Designing an antibody against a DUF424 domain-containing protein

The binder covers a surface of strands, loops and short helices on a DUF424 domain-containing protein from Thermoprotei, where exposed hydrophobic side chains lie among charged ones. All structures and binding effects here are computed predictions, not laboratory measurements.

Target: MAGLFRVKIMNMGEERIVSVCDEELLGKVLVDEKRKIKIRIDEPFYGGDLMELDEALEVISSSTQANLIGNRIVEAAIERGLVIREGVIEIAGVKHTQIILDKV

The starting antibody Fv: VH: QVQLVQSGAEVKKPGASVKVSCKASGYTFTDYNVSWVRQAPGQGLEWMGVILYSGSTRYAQKLQGRVTMTTDTSTSTAYMELRSLRSDDTAVYYCARDTIIGMDVWGQGTTVTVSS VL: DIQMTQSPSSLSASVGDRVTITCRASEDINDNLSWYQQKPGKAPKLLIYAADALETGVPSRFSGSGSGTDFTLTISSLQPEDFATYYCQQYYFRTTFGQGTKLEIK

Computed backbone of the complex, before any changes:
Amino acid sequence: MAGLFRVKIMNMGEERIVSVCDEELLGKVLVDEKRKIKIRIDEPFYGGDLMELDEALEVISSSTQANLIGNRIVEAAIERGLVIREGVIEIAGVKHTQIILDKV
Amino acid sequence: QVQLVQSGAEVKKPGASVKVSCKASGYTFTDYNVSWVRQAPGQGLEWMGVILYSGSTRYAQKLQGRVTMTTDTSTSTAYMELRSLRSDDTAVYYCARDTIIGMDVWGQGTTVTVSS
Amino acid sequence: DIQMTQSPSSLSASVGDRVTITCRASEDINDNLSWYQQKPGKAPKLLIYAADALETGVPSRFSGSGSGTDFTLTISSLQPEDFATYYCQQYYFRTTFGQGTKLEIK
């Protein structure tokens, strides 16, 4: 269950955009030719701080938008109620989701 | 064949609302987002917002409060409603299948004219 | 929002010319950039996604390059059907389009 995650926080005005990947995915490229989806899990976008699960989930929950990639982080986000399963797609066997969290 | 077919042209008075439909065929509707883009006469493309396959929406800040985007998954149809119309809302309105990395299929466009 | 600035706003060129259009993002968008072609009265058509990936059915004379903030669309040998308006689009956050580049026949 544990393991580490890369958490990148990007502030754009009032928006807080968070990108999270399972640590082991950094440096991989995922391609789904049918859906024309190509995700590069590279340092500028996903190369944030290493965090344990609870801290990663806390950062996600406080964001205005989060991009999650990885079976571990996505399943954990579903269990925490931050993501519904219907909002998840798989790219080359890897779960991916985008979360828009409107501020009050 | 993958295709988005939009409802017909509308003529409206200022203060009215318009609801444009966008019927999808030839693909699994719930695997993709739908974006709405408009283009005023002689102007560039303006993104209006997106409805995610999850049902979540995000709108362009300038339109927040005036626009509602919805889907009906049983009919594979997306809807965009724009309220409190003004003359500068006159435009061609497009729906587009949003693949996360690009809008690869576009509807034919719906002309909305707002005039007194 | 992330501003997208295209250059030039318009240009005239002849059939056979090599044409280059640039797009600059106000923030680092990695490779989250698409290029579209639009002819009068028609919906835009996706040409390039992920900065450099050619959409299916698009002629190989079209190419894209760049990452981060600076991007280029190149047409290696202009054809009569390429006279159109071209838009870049970032899809990193709250999609925005460039203002467009109108390509006219000389």
């Amino acid at each position: 269950m544990a393991g580490l995650f890369r958490v990148k926080i990007m502030n754009m005005g009032e928006e807080r955009i968070v990108s999270v990947c399972d640590e082991e995915l950094l440096g991989k490229v995922l391609v789904d030719e049918k859906r024309k989806i190509k995700i590069r899990i590279d340092e500028p976008f996903y190369g944030g701080d290493l965090m344990e699960l609870d801290e990663a989930l806390e950062v996600i929950s406080s964001s205005t938008q989060a991009n999650l990639i990885g079976n571990r982080i996505v399943e954990a986000a579903i269990e925490r109620g931050l993501v519904i399963r219907e909002g998840v797609i798989e790219i080359a066997g890897v779960k991916h989701t985008q979360i828009i969290l409107d501020k009050v | 064949q993958v295709q988005l077919v939009q409802s017909g042209a509308e003529v409206k008075k200022p203060g009215a609302s318009v609801k444009v439909s966008c019927k999808a065929s030839g693909y699994t509707f719930t695997d993709y987002n739908v974006s709405w883009v408009r283009q005023a006469p002689g102007q560039g493309l303006e993104w209006m917002g997106v409805i995610l396959y999850s049902g979540s929406t995000r709108y362009a800040q300038k339109l927040q409060g005036r626009v509602t985007m919805t889907t009906d998954t049983s009919t594979s149809t997306a809807y965009m409603e724009l309220r409190s119309l003004r003359s500068d809302d006159t435009a061609v309105y497009y729906c587009a299948r949003d693949t996360i990395i690009g809008m690869d299929v576009w509807g034919q466009g719906t002309t909305v004219t707002v005039s007194s | 929002d992330i501003q997208m600035t295209q250059s030039p706003s318009s240009l005239s060129a002849s059939v056979g010319d090599r044409v280059t259009i640039t797009c600059r993002a106000s923030e680092d968008i990695n490779d989250n950039l698409s290029w579209y072609q639009q002819k009068p009265g028609k919906a835009p058509k996706l040409l390039i996604y992920a900065a450099d990936a050619l959409e299916t059915g698009v002629p190989s004379r079209f190419s894209g390059s760049g990452s981060g903030t600076d991007f280029t669309l190149t047409i290696s040998s202009l054809q009569p059907e390429d006279f159109a308006t071209y838009y870049c689009q970032q899809y990193y956050f709250r999609t925005t389009f460039g203002q467009g580049t109108k390509l006219e026949i000389k």

Numbering runs sequentially along each chain, without an antibody numbering scheme. Binder residues are marked heavy or light, and each trial modifies the running best, initially the starting design.

What does light N30H do in CDR-L1, where the asparagine only grazes target D42 and F45? Result: the substitution is expected to reduce affinity. The complex has no reliable predicted arrangement, so contacts cannot explain why. The starting design stays.

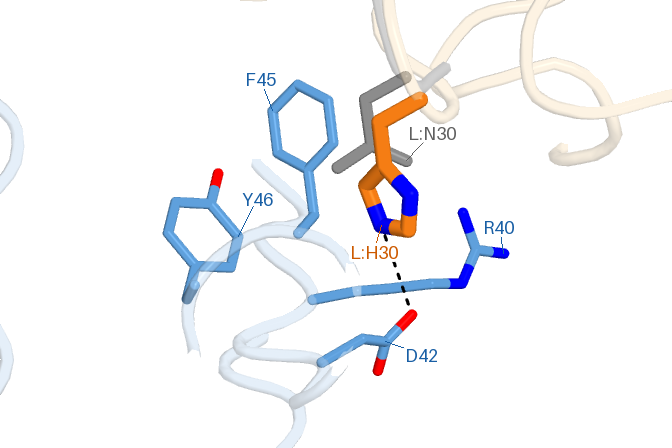
Light N30H near target R40, D42, F45 and Y46, with the old side chain gray, the new one orange and target residues blue. Throughout, dashed lines are the polar contacts of just the one model drawn; the discussion ignores those that don't recur across predictions.

How does heavy Y32S with light F93Y fare? Heavy Y32 in CDR-H1 brushes target K34 and R35, while light F93 in CDR-L3 rests against target M12, E15, I17 and Q65. Result: the pair is expected to reduce affinity and is dropped. Its placement is uncertain. An added hydroxyl may fit poorly in that partly hydrophobic site, but the heavy substitution could also be responsible.

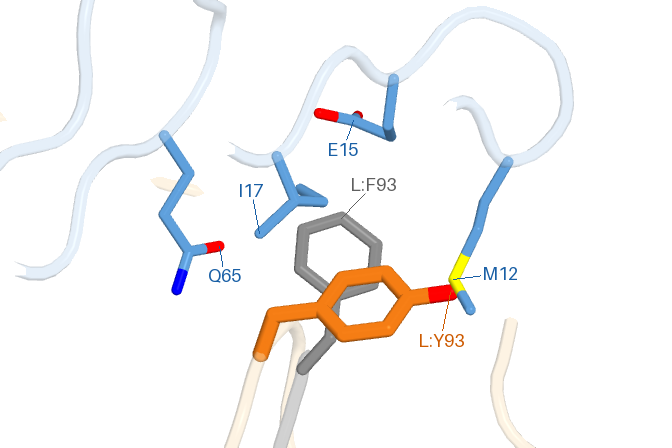
Light F93Y beside target M12, E15, I17 and Q65.

What if light F93S alone puts a small polar residue against those same four target residues? Result: reduced affinity is expected, with no dependable binding geometry. The phenyl ring probably supplies packing that serine cannot, and it is retained.

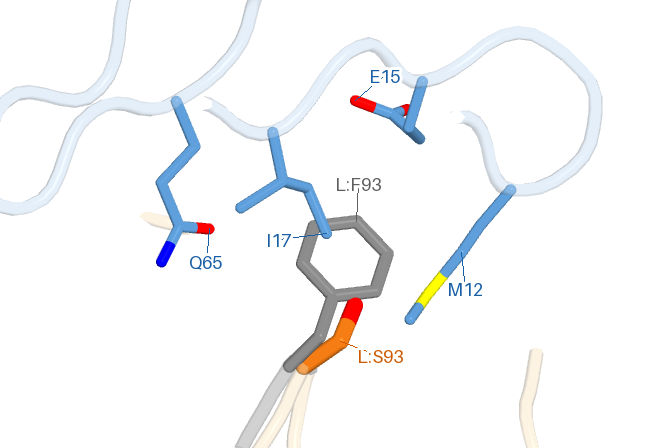
Light F93S laid onto the earlier design's pose, with target M12, E15, I17 and Q65.

What follows from light N30W/D52K? Light N30 skims target D42 and F45, and light D52 in CDR-L2 forms a salt bridge with target R40. Result: this combination is expected to reduce affinity and is set aside. The model cannot place it with confidence. Lysine could repel target R40, though the bulky tryptophan may also matter.

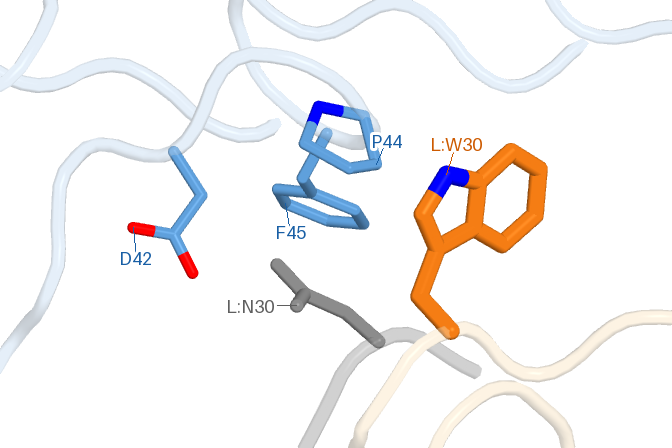
Light N30W near target D42, P44 and F45.

What about light N30H/A53F? Light N30 has only its glancing contacts, and light A53 in CDR-L2 has no consistent partner. Result: the pair is expected to enhance affinity and becomes the running best. Light H30 packs against target P44 and F45, and light F53 against target K38 and R40. Light Y49 gains contact with target I37 and a hydrogen bond to the target K38 backbone. Since the histidine alone was unfavorable, the phenylalanine appears to make the difference, probably by covering the long aliphatic stems of lysine and arginine.

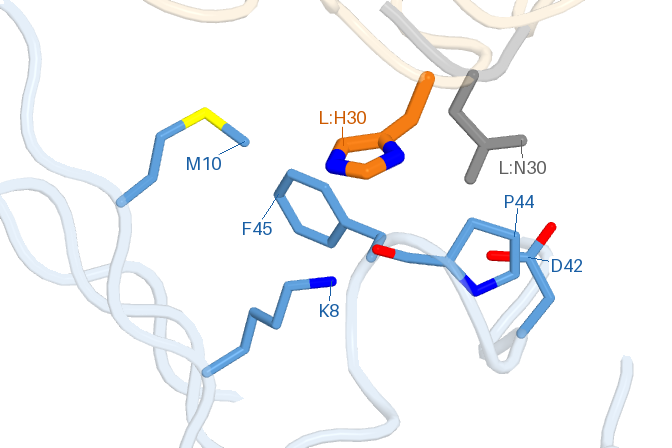
Light N30H among target K8, M10, D42, P44 and F45.

How does light D52N/F53V compare, given that the aspartate pairs with target R40 and the ring lies on target K38 and R40? Result: it is expected to reduce affinity sharply, and the running best stands. No trustworthy pose emerges. Losing the charge, the broad ring or both may loosen the hold on this strand.

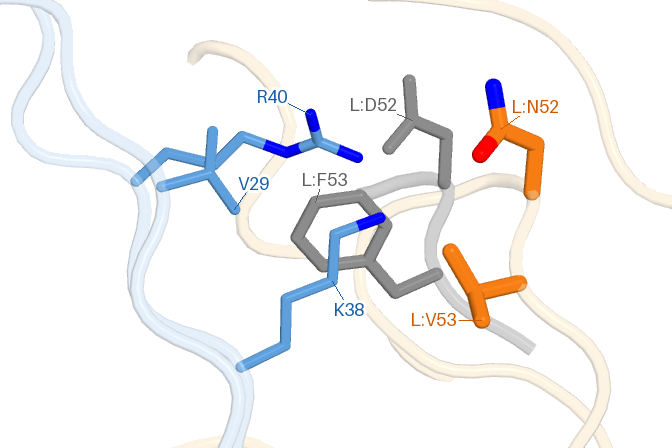
Light D52N/F53V with target V29, K38 and R40.

What happens with heavy Y53K/I100F? Heavy Y53 in CDR-H2 touches target G87, and heavy I100 in CDR-H3 touches target H96. Result: enhanced affinity is expected, and both substitutions join the running best. Heavy K53 keeps the glycine contact and hydrogen-bonds to the backbone of target E86 and V88. Heavy F100 reaches target I39 and I91 as well as H96, and heavy S54 now meets target I84. Lysine can donate to backbone carbonyls and phenylalanine offers more nonpolar surface, so either or both may help.

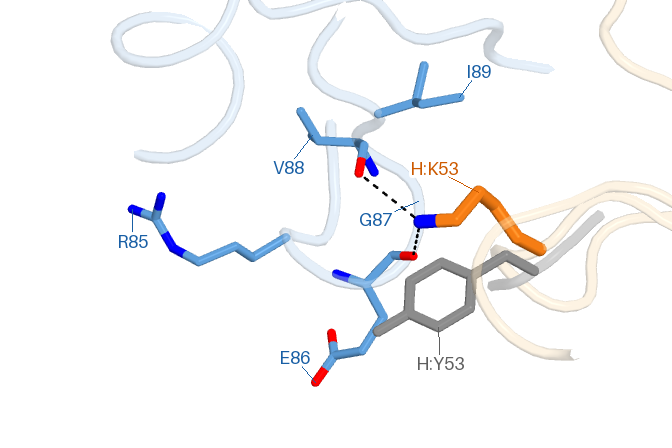
Heavy Y53K beside target R85, E86, G87, V88 and I89.

What is the effect of heavy I101P with light F53H? The CDR-H3 isoleucine contacts target I37, and the phenylalanine covers target K38 and R40. Result: the two are expected to reduce affinity greatly and are discarded. Their binding mode is unresolved. Proline might distort the loop, and histidine offers a smaller, more polar ring, but their effects cannot be separated.

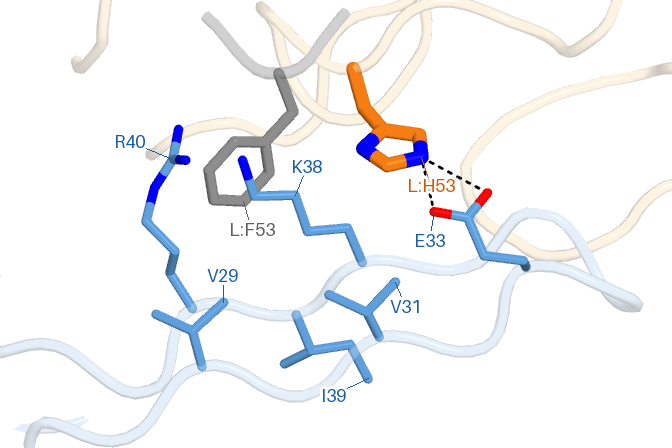
Light F53H with target V29, V31, E33, K38, I39 and R40.

What does heavy T57V do in CDR-H2, where threonine makes marginal contact with target I100? Result: affinity is expected to stay about the same, so threonine remains. Valine is equally peripheral, which probably explains why exchanging a hydroxyl for a methyl matters little. Heavy F100 loses its contact with target I91 at no evident cost.

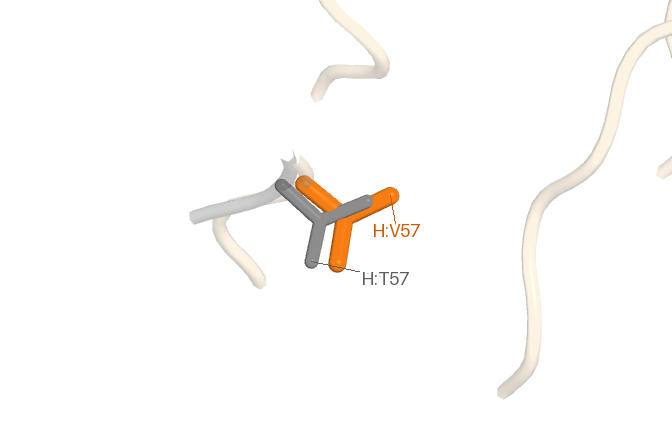
Heavy T57V, with no target residue close enough to be drawn.

How does heavy S54E with light A50T turn out? The serine sits against target I84, and the CDR-L2 alanine makes a backbone hydrogen bond to target R40. Result: the pair is expected to reduce affinity substantially and is not kept. Heavy E54 contacts target I84 and G87, but light T50 loses the hydrogen bond and only grazes target K38 and R40. Light Y49 leaves target I37, and heavy F100 trades target I91 for Q98. The branched threonine may push CDR-L2 off the strand, although the glutamate could contribute.

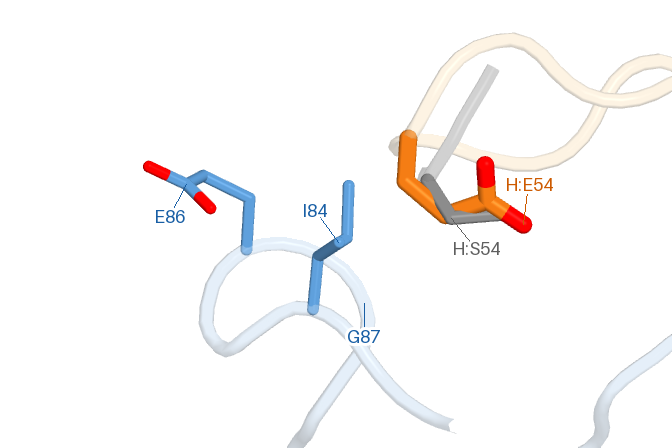
Heavy S54E near target I84, E86 and G87.

What comes of heavy K53E with light H30L? The lysine touches target G87 and bonds to the backbone of target E86 and V88. The histidine now contacts target M10, P44 and F45 and bonds to the P44 backbone. Result: these substitutions are expected to reduce affinity steeply, and neither is adopted. The model finds no convincing arrangement. Neither new side chain would normally donate those hydrogen bonds, a plausible cause.

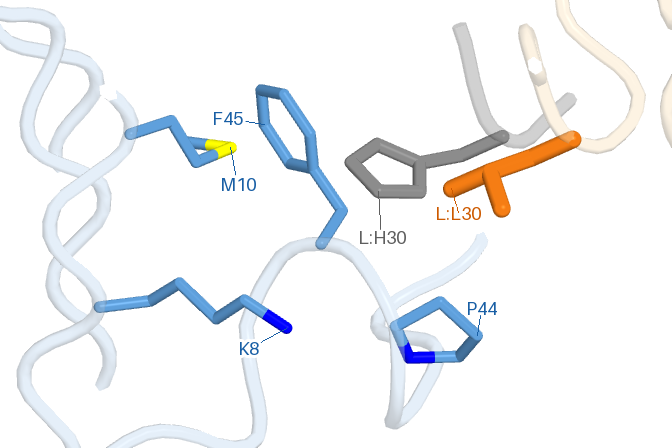
Light H30L among target K8, M10, P44 and F45.

And heavy S54D alone, at the serine contacting target I84? Result: affinity is expected to be essentially unchanged, and serine stays. Aspartate keeps that contact, while heavy F100 picks up target I89. Negative charge thus seems tolerable here, pointing toward light A50T or glutamate's extra length as the earlier problem.

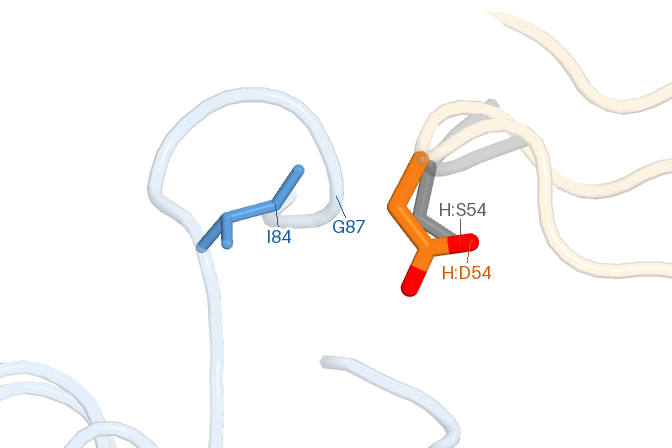
Heavy S54D beside target I84 and G87.

What does heavy T99L bring to CDR-H3, where threonine has no regular target contact? Result: it is expected to enhance affinity and enters the running best. Heavy L99 and heavy D31 both gain contact with target I89. Heavy F100 exchanges target I39 and I91 for Q98, and heavy I101 leaves target I37. Covering the hydrophobic target I89 with leucine apparently outweighs those losses.

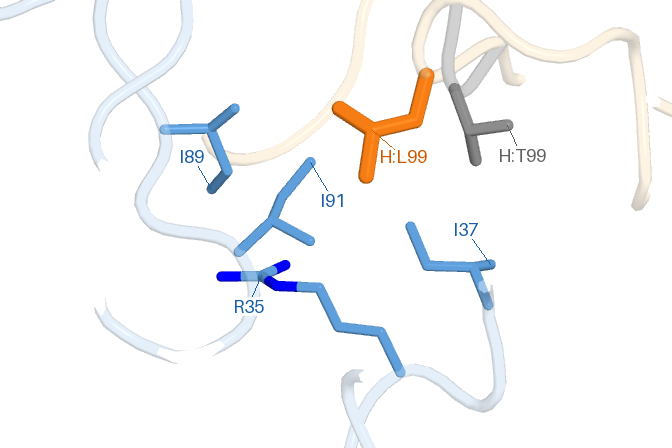
Heavy T99L with target R35, I37, I89 and I91.

How does light D31E/D52W perform? Both aspartates form salt bridges with target R40, and light D31 in CDR-L1 also lies near the like-charged target D42. Result: the combination is expected to reduce affinity markedly and is dropped. Its position on the target is unclear. Tryptophan removes a charge partner and may crowd the site, though the longer glutamate could also interfere.

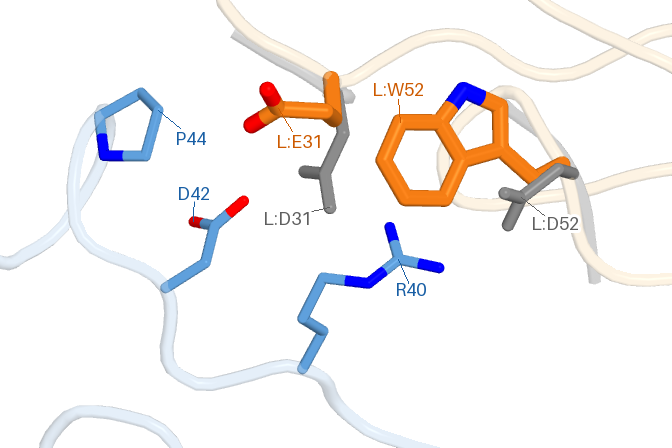
Light D31E/D52W laid onto the earlier design's pose, with target R40, D42 and P44.

What if light D31A removes the carboxylate that lies near both target R40 and D42? Result: affinity is expected to hold roughly steady, so the running best is unchanged. Alanine hardly reaches either residue, and light N32 loses contact with target F45. Relief from repulsion may offset the lost salt bridge, especially with light D52 still present.

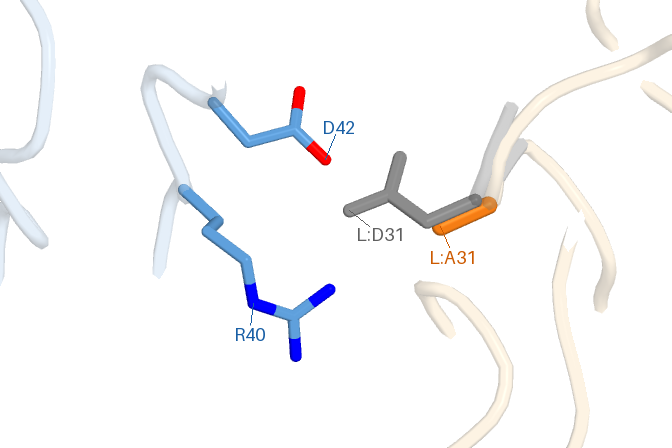
Light D31A near target R40 and D42.

The overall best design carries heavy Y53K/T99L/I100F and light N30H/A53F. It has a confidently modelled interface and is expected to enhance affinity greatly over the start.

Final design: VH: QVQLVQSGAEVKKPGASVKVSCKASGYTFTDYNVSWVRQAPGQGLEWMGVILKSGSTRYAQKLQGRVTMTTDTSTSTAYMELRSLRSDDTAVYYCARDLFIGMDVWGQGTTVTVSS VL: DIQMTQSPSSLSASVGDRVTITCRASEDIHDNLSWYQQKPGKAPKLLIYAADFLETGVPSRFSGSGSGTDFTLTISSLQPEDFATYYCQQYYFRTTFGQGTKLEIK

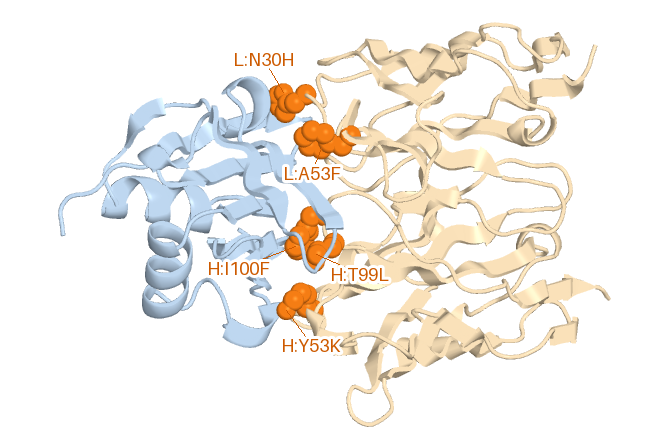
The whole final complex, with the target pale blue, the binder pale orange and side chains that differ from the start as orange spheres.

For this target, the predictions favor phenylalanine at light 93 against target M12 and I17, phenylalanine at light 53 across target K38 and R40, and leucine at heavy 99 on target I89. They also favor heavy K53, donating to the target backbone, together with heavy F100 beside target H96 and Q98. Light H30 fits against target P44 and F45, but is supported only alongside light F53. Salt bridges from heavy D31, heavy R58 and light R94 to target R35, D102 and E15, respectively, complete the modelled interface, though no trial tests them.

The predictions argue against serine at light 93. More tentatively, since these changes came in pairs, they discourage replacing light D52 or F53, enlarging light A50, reversing the charge at heavy 53 and putting proline at heavy 101. Valine at heavy 57, aspartate at heavy 54 and alanine at light 31 appear tolerated, with no predicted gain.